Student: The target is an SCP2 sterol-binding domain-containing protein from Nocardia.

Target sequence: MYDITEIDPAQVSPGEFKNLIASTSDEKLRAALADPNIRNTMLDTVFARMPDRLSVDEARGVDATVLWRVGQTPDEWLVTIRDGGCTVTKATAGVKPTVSLTLGDVLFLRLLSGQASGTKSMLSGKLRVKGDVLFARRVEKLFSTD

Starting minibinder sequence: DEAEKAEKNYKSNVKQLRKQIKELAKELKKLKKKGGGNKDKIKKIKKKIKEKYRFIPVLRKTFYEEYFKLLEEAENN

Computed backbone of the complex, before any changes:
């Protein structure tokens, strides 16, 4: 039996992590994310894995800088998609991104585990998209797991 | 109330997309007037317009699905 508070996200496969998120209720996710150590480890792991999870086909021809603003503070992560790959940094000062995505911790995990629709989340107001709103749909395709 | 917020967000996003399409169409008109040498830029702008225009019915379908779901949830409360 997996418990999200007892597992190190970096020590499980991306598929195992996705399944763990999928089997965890919003209530339990919020409780786990209230612990800063668990939260920071999860966010660091997800962003560190983005280059390996990027869909090569969907990223073809994309040249964009995406500012992810996650949580209450929020934590800011800059993801640059170029030449079919991406790079991830936390240094966001002075950057003018192509698009900014603002969302809560739980929704972030749901989107990147394929459990939430970016378009539906944007329409409900849970995902705020500044810039090119097509990225709400693209984020699902860019980082979906096969 | 949540259904109202979803409708407001939907209308705002469609308005934003139509504005972006209008701005791209204006840029396209300028490039066509300049003539010669801009075929790649024209092709890229036409593709952007088509992608944004095709997204509007996707937003509409998603909105109606979400709207009726939110109304149903409100009635159960």
């Amino acid at each position: 039996m997996y418990d999200i508070t007892e597992i190190d996200p970096a020590q499980v496969s991306p598929g195992e992590f996705k399944n763990l998120i999928a089997s965890t209720s919003d209530e339990k996710l919020r409780a786990a994310l209230a612990d800063p150590n668990i939260r920071n480890t999860m966010l660091d792991t997800v962003f560190a894995r983005m280059p390996d999870r990027l869909s090569v086909d969907e990223a073809r021809g994309v040249d964009a800088t995406v500012l992810w603003r996650v949580g209450q503070t929020p934590d800011e992560w800059l993801v640059t998609i170029r030449d079919g790959g991406c790079t991830v940094t936390k240094a966001t000062a002075g950057v003018k991104p192509t698009v900014s995505l603002t969302l809560g911790d739980v929704l972030f995990l749901r989107l990147l585990s394929g459990q939430a629709s970016g378009t539906k989340s944007m329409l409900s107001g849970k995902l705020r998209v500044k810039g090119d709103v097509l990225f709400a749909r693209r984020v699902e395709k860019l980082f979906s797991t096969d | 109330d949540e259904a109202e917020k979803a409708e407001k967000n939907y209308k705002s996003n469609v308005k934003q997309l139509r504005k972006q399409i209008k701005e791209l169409a204006k840029e396209l008109k300028k490039l066509k007037k300049k003539g010669g040498g801009n075929k790649d830029k024209i092709k890229k702008i036409k593709k952007k317009i088509k992608e944004k225009y095709r997204f509007i019915p996707v937003l509409r379908k998603t909105f109606y699905e979400e709207y009726f779901k939110l109304l149903e949830e409100a009635e159960n409360n």

All structures and changes in binding here come from computation, not measurement.

Can replacing the binder's Thr62 with Asp be regarded as beneficial for engaging the target?

Tutor: No, it is predicted to be detrimental. Thr62, in the binder's second helix, rests against the target's Thr119, Lys120 and Leu123. With Asp there, the complex cannot be modelled reliably. Burying a carboxylate beside leucine is probably costly, even with a lysine nearby. The starting design remains the parent, the best so far, on which the next design is built.

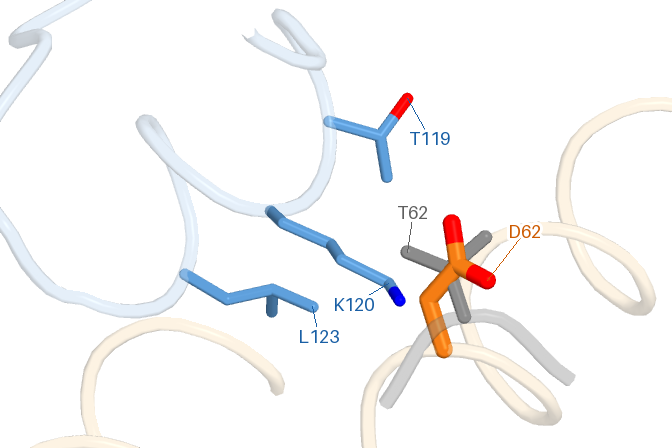
Thr62 to Asp near Thr119, Lys120 and Leu123, with the old side chain gray, the new one orange and the target's residues blue. The close-ups each come from a single predicted structure, whose polar contacts are dashed; the text follows the consensus of the predictions, so the two can differ.

Student: Is the Asn13 to Asp design a weaker or stronger partner for the target?

Tutor: Weaker, the prediction suggests. Asn13, in the first helix, lies against the target's Met122, while the Asp design has no dependable placement. The side chains are similar in shape, so the likely problem is a charge on a nonpolar surface. The parent stays.

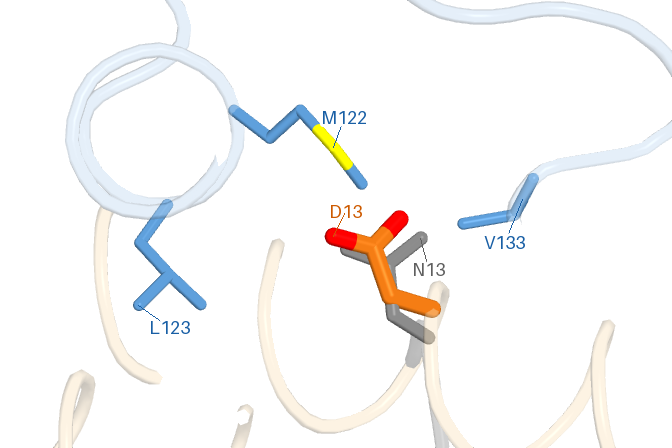
Asn13 to Asp beside the target's Met122, Leu123 and Val133.

Student: I need a binder at least as good as the parent. Does Lys5 to Arg with Gln20 to Pro clear that bar?

Tutor: No, it is expected to fall short. In the parent, these first-helix residues only graze the target, Lys5 at Leu123 and Gln20 at Gly131. Afterwards the binding arrangement is uncertain. Proline tends to disrupt helices, making it the likelier cause, but the replacements are not separated. Neither is kept.

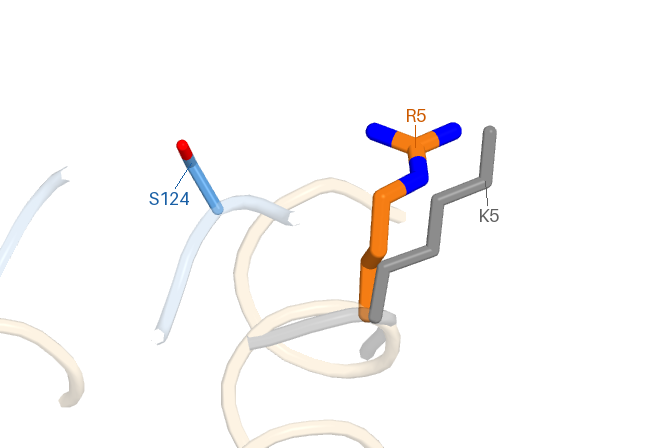
Lys5 to Arg near the target's Ser124.

Student: Is Asn9 to Leu with Phe63 to Lys worth synthesizing if I want tighter binding?

Tutor: No, it is predicted to bind worse. Asn9, in the first helix, touches the target's Leu123 and hydrogen-bonds to its backbone; Phe63, in the second, brushes the same residue. The new design yields no trustworthy complex. Leucine's side chain cannot make that hydrogen bond, and lysine brings charge toward a nonpolar spot. Either could matter, and both are dropped.

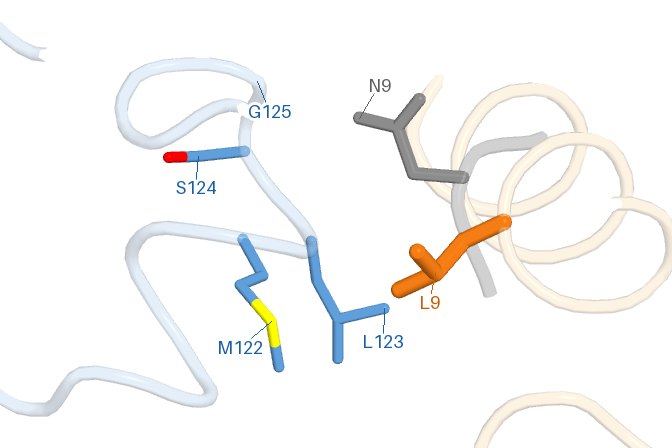
Asn9 to Leu beside the target's Met122, Leu123, Ser124 and Gly125.

Student: Up, down or flat: binding after Asn13 to Tyr?

Tutor: Up, by a large margin in the prediction. Where Asn lay against Met122, Tyr spreads across the target's Met122, Val129 and Val133 and hydrogen-bonds to the backbone of Val129, a strand residue. The ring seems to cover nonpolar surface while its hydroxyl finds a polar partner, a combination the short, charged Asp cannot offer. Meanwhile the binder's Ala6 gains contact with the target's Leu123 and Tyr10 loses it. This becomes the parent.

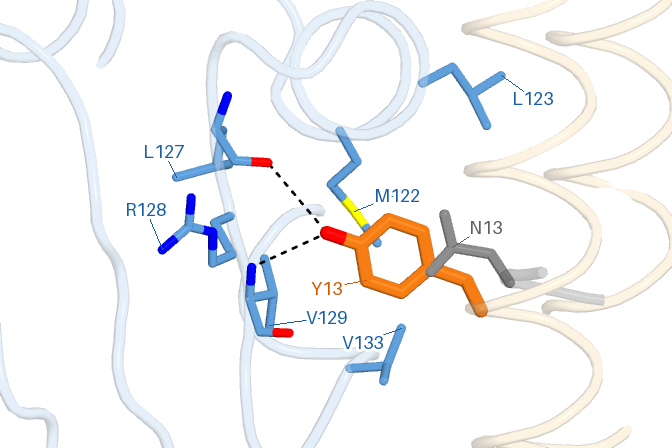
Asn13 to Tyr among the target's Met122, Leu123, Val129 and Val133.

Student: Does Tyr13 to Asp with Phe63 to His help engage the target?

Tutor: No, it is predicted to be very detrimental. Asp gives up the ring that covers the target's Met122, Val129 and Val133 and the hydroxyl that reaches the backbone, and no convincing complex emerges. Phe63 only skims the target's Leu123, so I suspect position 13, where Asp has already fared poorly, though His may contribute. The parent keeps Tyr13 and Phe63.

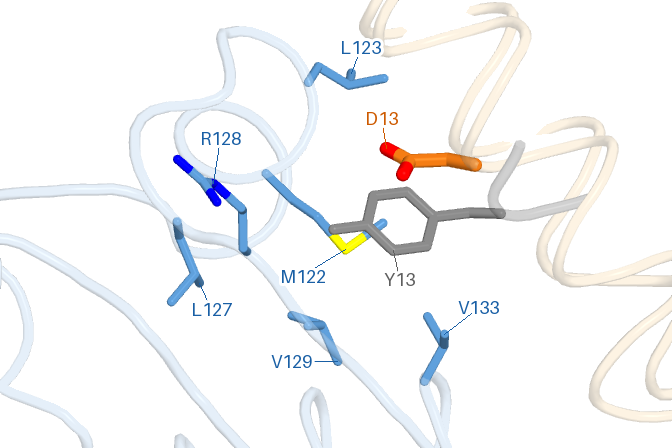
Tyr13 to Asp among the target's Met122, Leu123, Val129 and Val133.

Student: Does Ala6 to Leu with Lys48 to Leu make a weaker or stronger partner?

Tutor: Stronger, it appears from the model. Leu6, in the first helix, sits against the target's Leu123 as Ala did, but offers more nonpolar surface. In the second helix, Lys48 has no lasting contact, whereas Leu48 just reaches the target's Leu134 and Arg138. Removing a positive charge near that arginine may also help. The credit cannot be divided, and both replacements pass into the new parent.

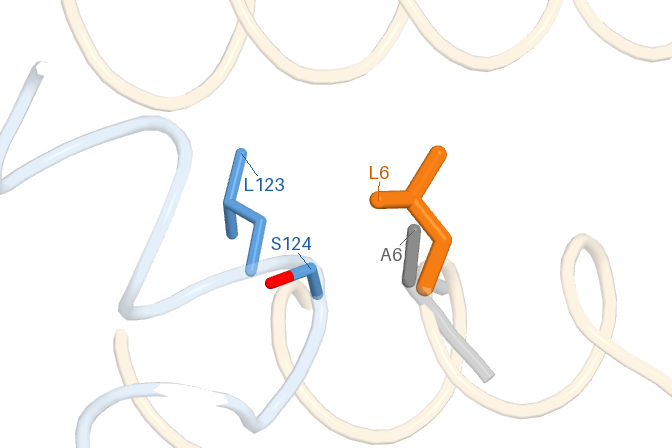
Ala6 to Leu beside the target's Leu123 and Ser124.

Student: Is Tyr64 to Lys with Glu75 to Ala at least as good as the parent?

Tutor: Yes, it is predicted to match it. Neither second-helix position holds a contact with the target before or after, which probably explains the indifference. A tie leaves the parent in place.

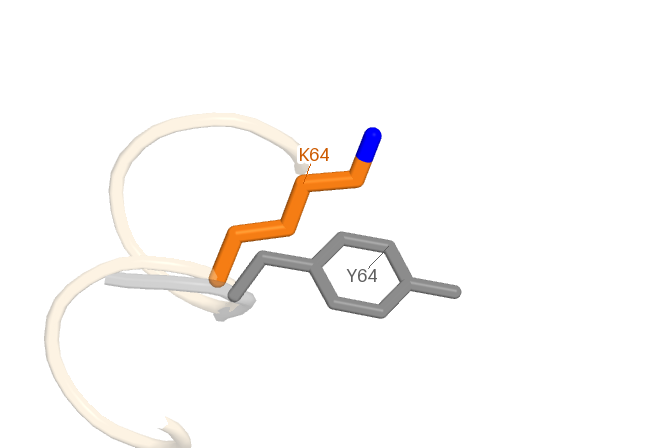
Tyr64 to Lys, with no target residue close enough to draw.

Student: For tighter binding, is Gln16 to Ala worth making?

Tutor: Probably not; predicted binding looks unchanged. Gln16, in the first helix, leans on the target's Val133, which the shorter Ala hardly reaches. That contact apparently contributes little. The parent retains Gln16.

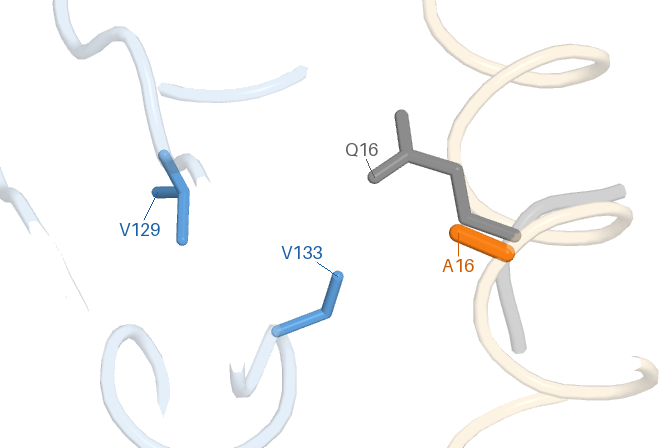
Gln16 to Ala near the target's Val129 and Val133.

Student: Up, down or flat after Gln16 to Ala together with Leu71 to Lys?

Tutor: Flat, as computed. Ala16 again loosens the contact with the target's Val133, and position 71, late in the second helix, stays clear of the target as Leu or Lys. Neither is adopted.

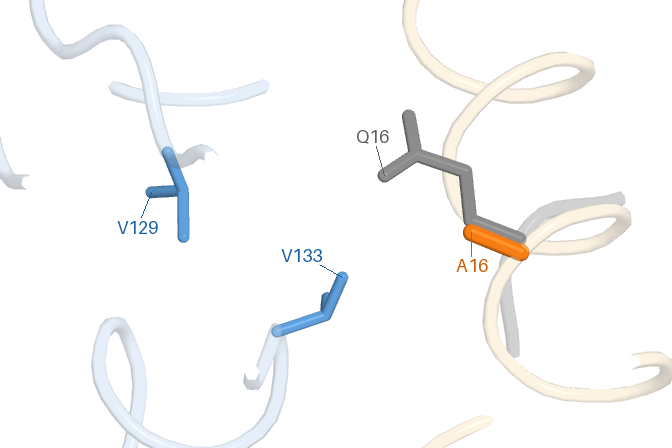
Gln16 to Ala, from the design with Lys71, near the target's Val129 and Val133.

Student: Can Gln16 to Ala with Glu75 to Ala be considered beneficial?

Tutor: No, it is predicted to be inconsequential. Ala16 keeps only a faint touch on the target's Val133, and removing the charge at position 75 alters no steady contact. The parent stands.

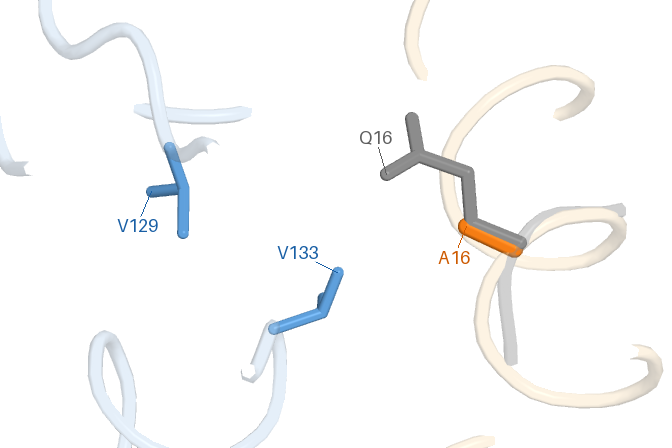
Gln16 to Ala, from the design with Ala75, near the target's Val129 and Val133.

Student: Is the Ile45 to Thr design a weaker or stronger partner?

Tutor: Apparently neither, in the prediction. This second-helix position does not engage the target with either residue, so a smaller, more polar side chain seems to make no difference there. Ile45 stays.

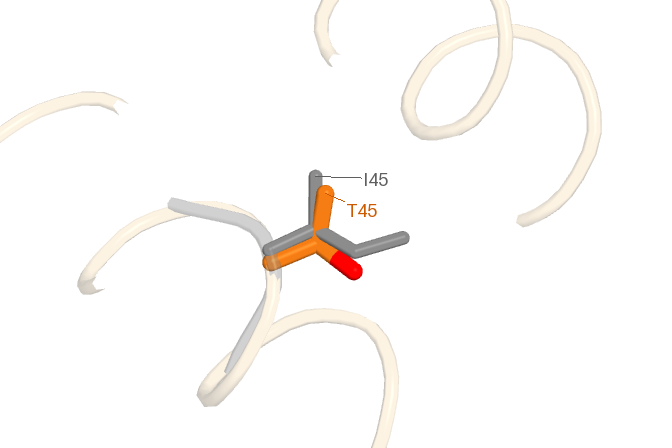
Ile45 to Thr, with no target residue within drawing range.

Student: Does Lys47 to Arg with Lys52 to Ala reach the parent's standard?

Tutor: Yes, and it is predicted to surpass it. Both lie in the second helix. Lys52 forms a salt bridge with the target's Asp132; Ala52 gives that up and settles against the target's Leu134. Arg47, unlike the unengaged Lys, approaches the target's Arg138, a like-charge pairing that does not explain a gain.

Neighboring contacts shift too. The binder's Leu17 now meets Leu134, and its Gln20 trades a hydrogen bond to the target's Gly131 backbone for bonds to Asp132 and the Leu134 backbone. The binder's Glu51 loses its salt bridge with Arg138, and Phe55 leaves Leu134. Perhaps the small alanine lets Leu134 nestle between the binder's helices, but neither replacement is tested alone. Both enter the new parent.

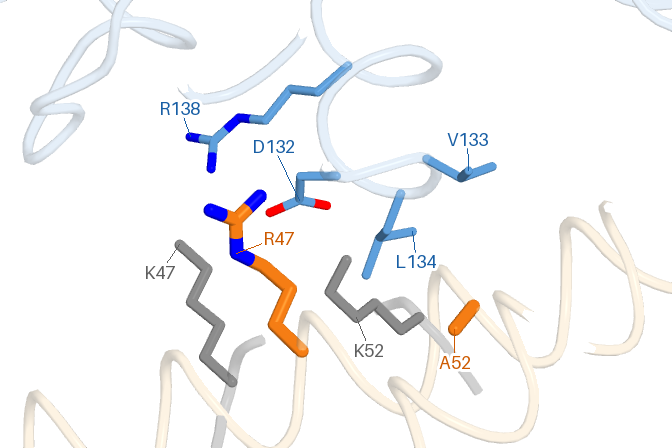
Lys52 to Ala and Lys47 to Arg near the target's Asp132, Val133, Leu134 and Arg138.

Student: Would Glu65 to Gln be worth synthesizing for a tighter binder?

Tutor: Probably not; the modelled binding is about the same. Neither side chain at this second-helix position makes steady contact with the target, so the charge seems unimportant. The parent is unchanged.

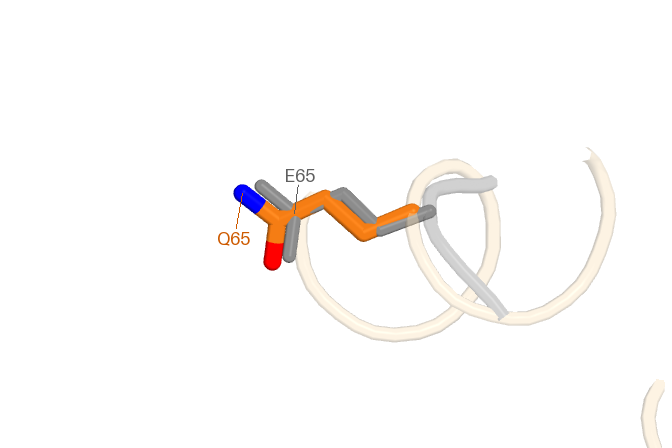
Glu65 to Gln, with no target residue near enough to show.

Student: Binding after Lys5 to Thr with Glu27 to Leu: up, down or flat?

Tutor: Flat, by prediction. Lys5 lightly touches the target's Leu123, Ser124 and Gly125, and Thr still skims Leu123 and Ser124. Position 27, further along the first helix, is out of contact either way. Neither is carried forward.

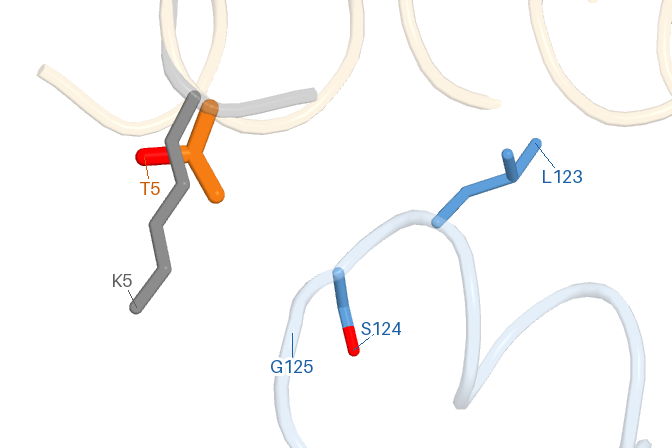
Lys5 to Thr near the target's Leu123, Ser124 and Gly125.

Student: Is Leu6 to Met with Phe55 to Lys beneficial for engaging the target?

Tutor: No, the prediction is that it is detrimental. Met6 preserves the contact with the target's Leu123, which the binder's Tyr10 also regains. Phe55, in the second helix, lies against the target's Met122 and Arg137, but Lys keeps only Arg137. Losing the ring and placing a positive charge beside arginine is the more plausible cause, although Met6 cannot be excluded. Both are discarded.

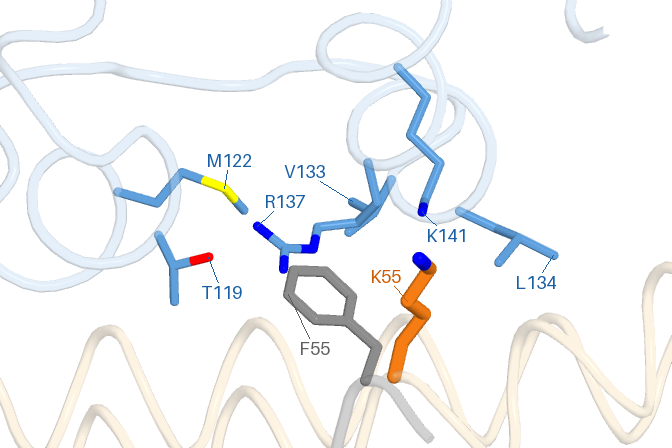
Phe55 to Lys among the target's Thr119, Met122, Val133, Leu134 and Arg137.

Student: Is Lys5 to Thr on its own a weaker or stronger partner?

Tutor: Neither, the model suggests. Thr loses the glancing contact with the target's Gly125 and keeps those with Leu123 and Ser124. Such marginal contacts appear to matter little, and Lys5 remains.

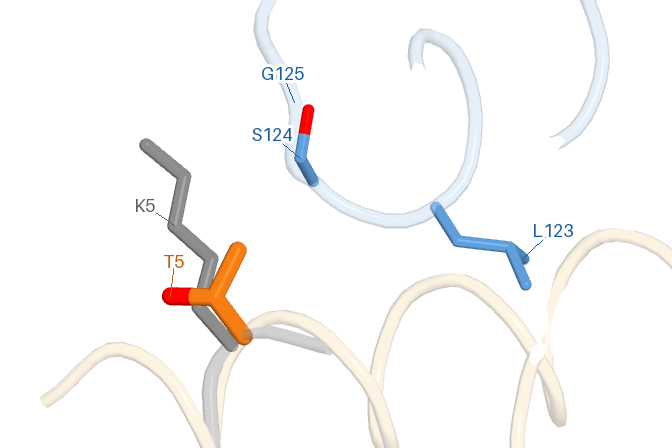
Lys5 to Thr, as a single replacement, beside the target's Leu123, Ser124 and Gly125.

Student: Which design is best overall, and what does this target want?

Tutor: The best carries Ala6 to Leu, Asn13 to Tyr, Lys47 to Arg, Lys48 to Leu and Lys52 to Ala. It is predicted to bind far better than the start, with a confidently modelled interface.

Final sequence: DEAEKLEKNYKSYVKQLRKQIKELAKELKKLKKKGGGNKDKIKKIKRLIKEAYRFIPVLRKTFYEEYFKLLEEAENN

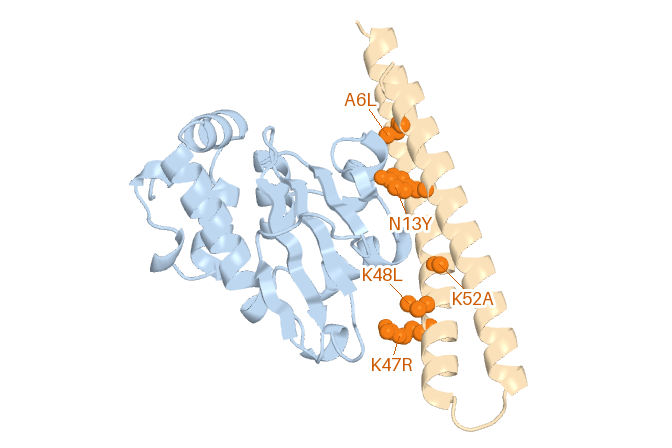
The whole final complex, with the target pale blue, the binder pale orange and side chains that differ from the start as orange spheres.

Tutor: The predictions favor covering the target's nonpolar Met122, Leu123, Val129, Val133 and Leu134 while hydrogen-bonding to nearby backbone. The clearest preference is Tyr at binder position 13, which does both. Around the target's Leu123, they favor keeping Leu6, Leu59, the uncharged Thr62 and the backbone-bonding Asn9, with aromatic Phe55 against the target's Met122 and Arg137.

Around the target's Leu134, the favored design uses nonpolar Leu17, Leu48 and small Ala52, with Gln20 supplying hydrogen bonds. Support for Leu6, Leu48 and Ala52 comes only from paired replacements. The binder's Glu66 forms a salt bridge with the target's Lys120, but its value is untested. Positions 5, 16, 27, 45, 64, 65, 71 and 75 look tolerant, except that Arg5 appears only in a design predicted to be weaker.

The predictions argue against Asp at 13 or 62 and, less certainly because other replacements accompany them, against Lys at 55, Pro at 20, Leu at 9 and Lys or His at 63. Above all, they favor keeping charged groups off the target's nonpolar patch.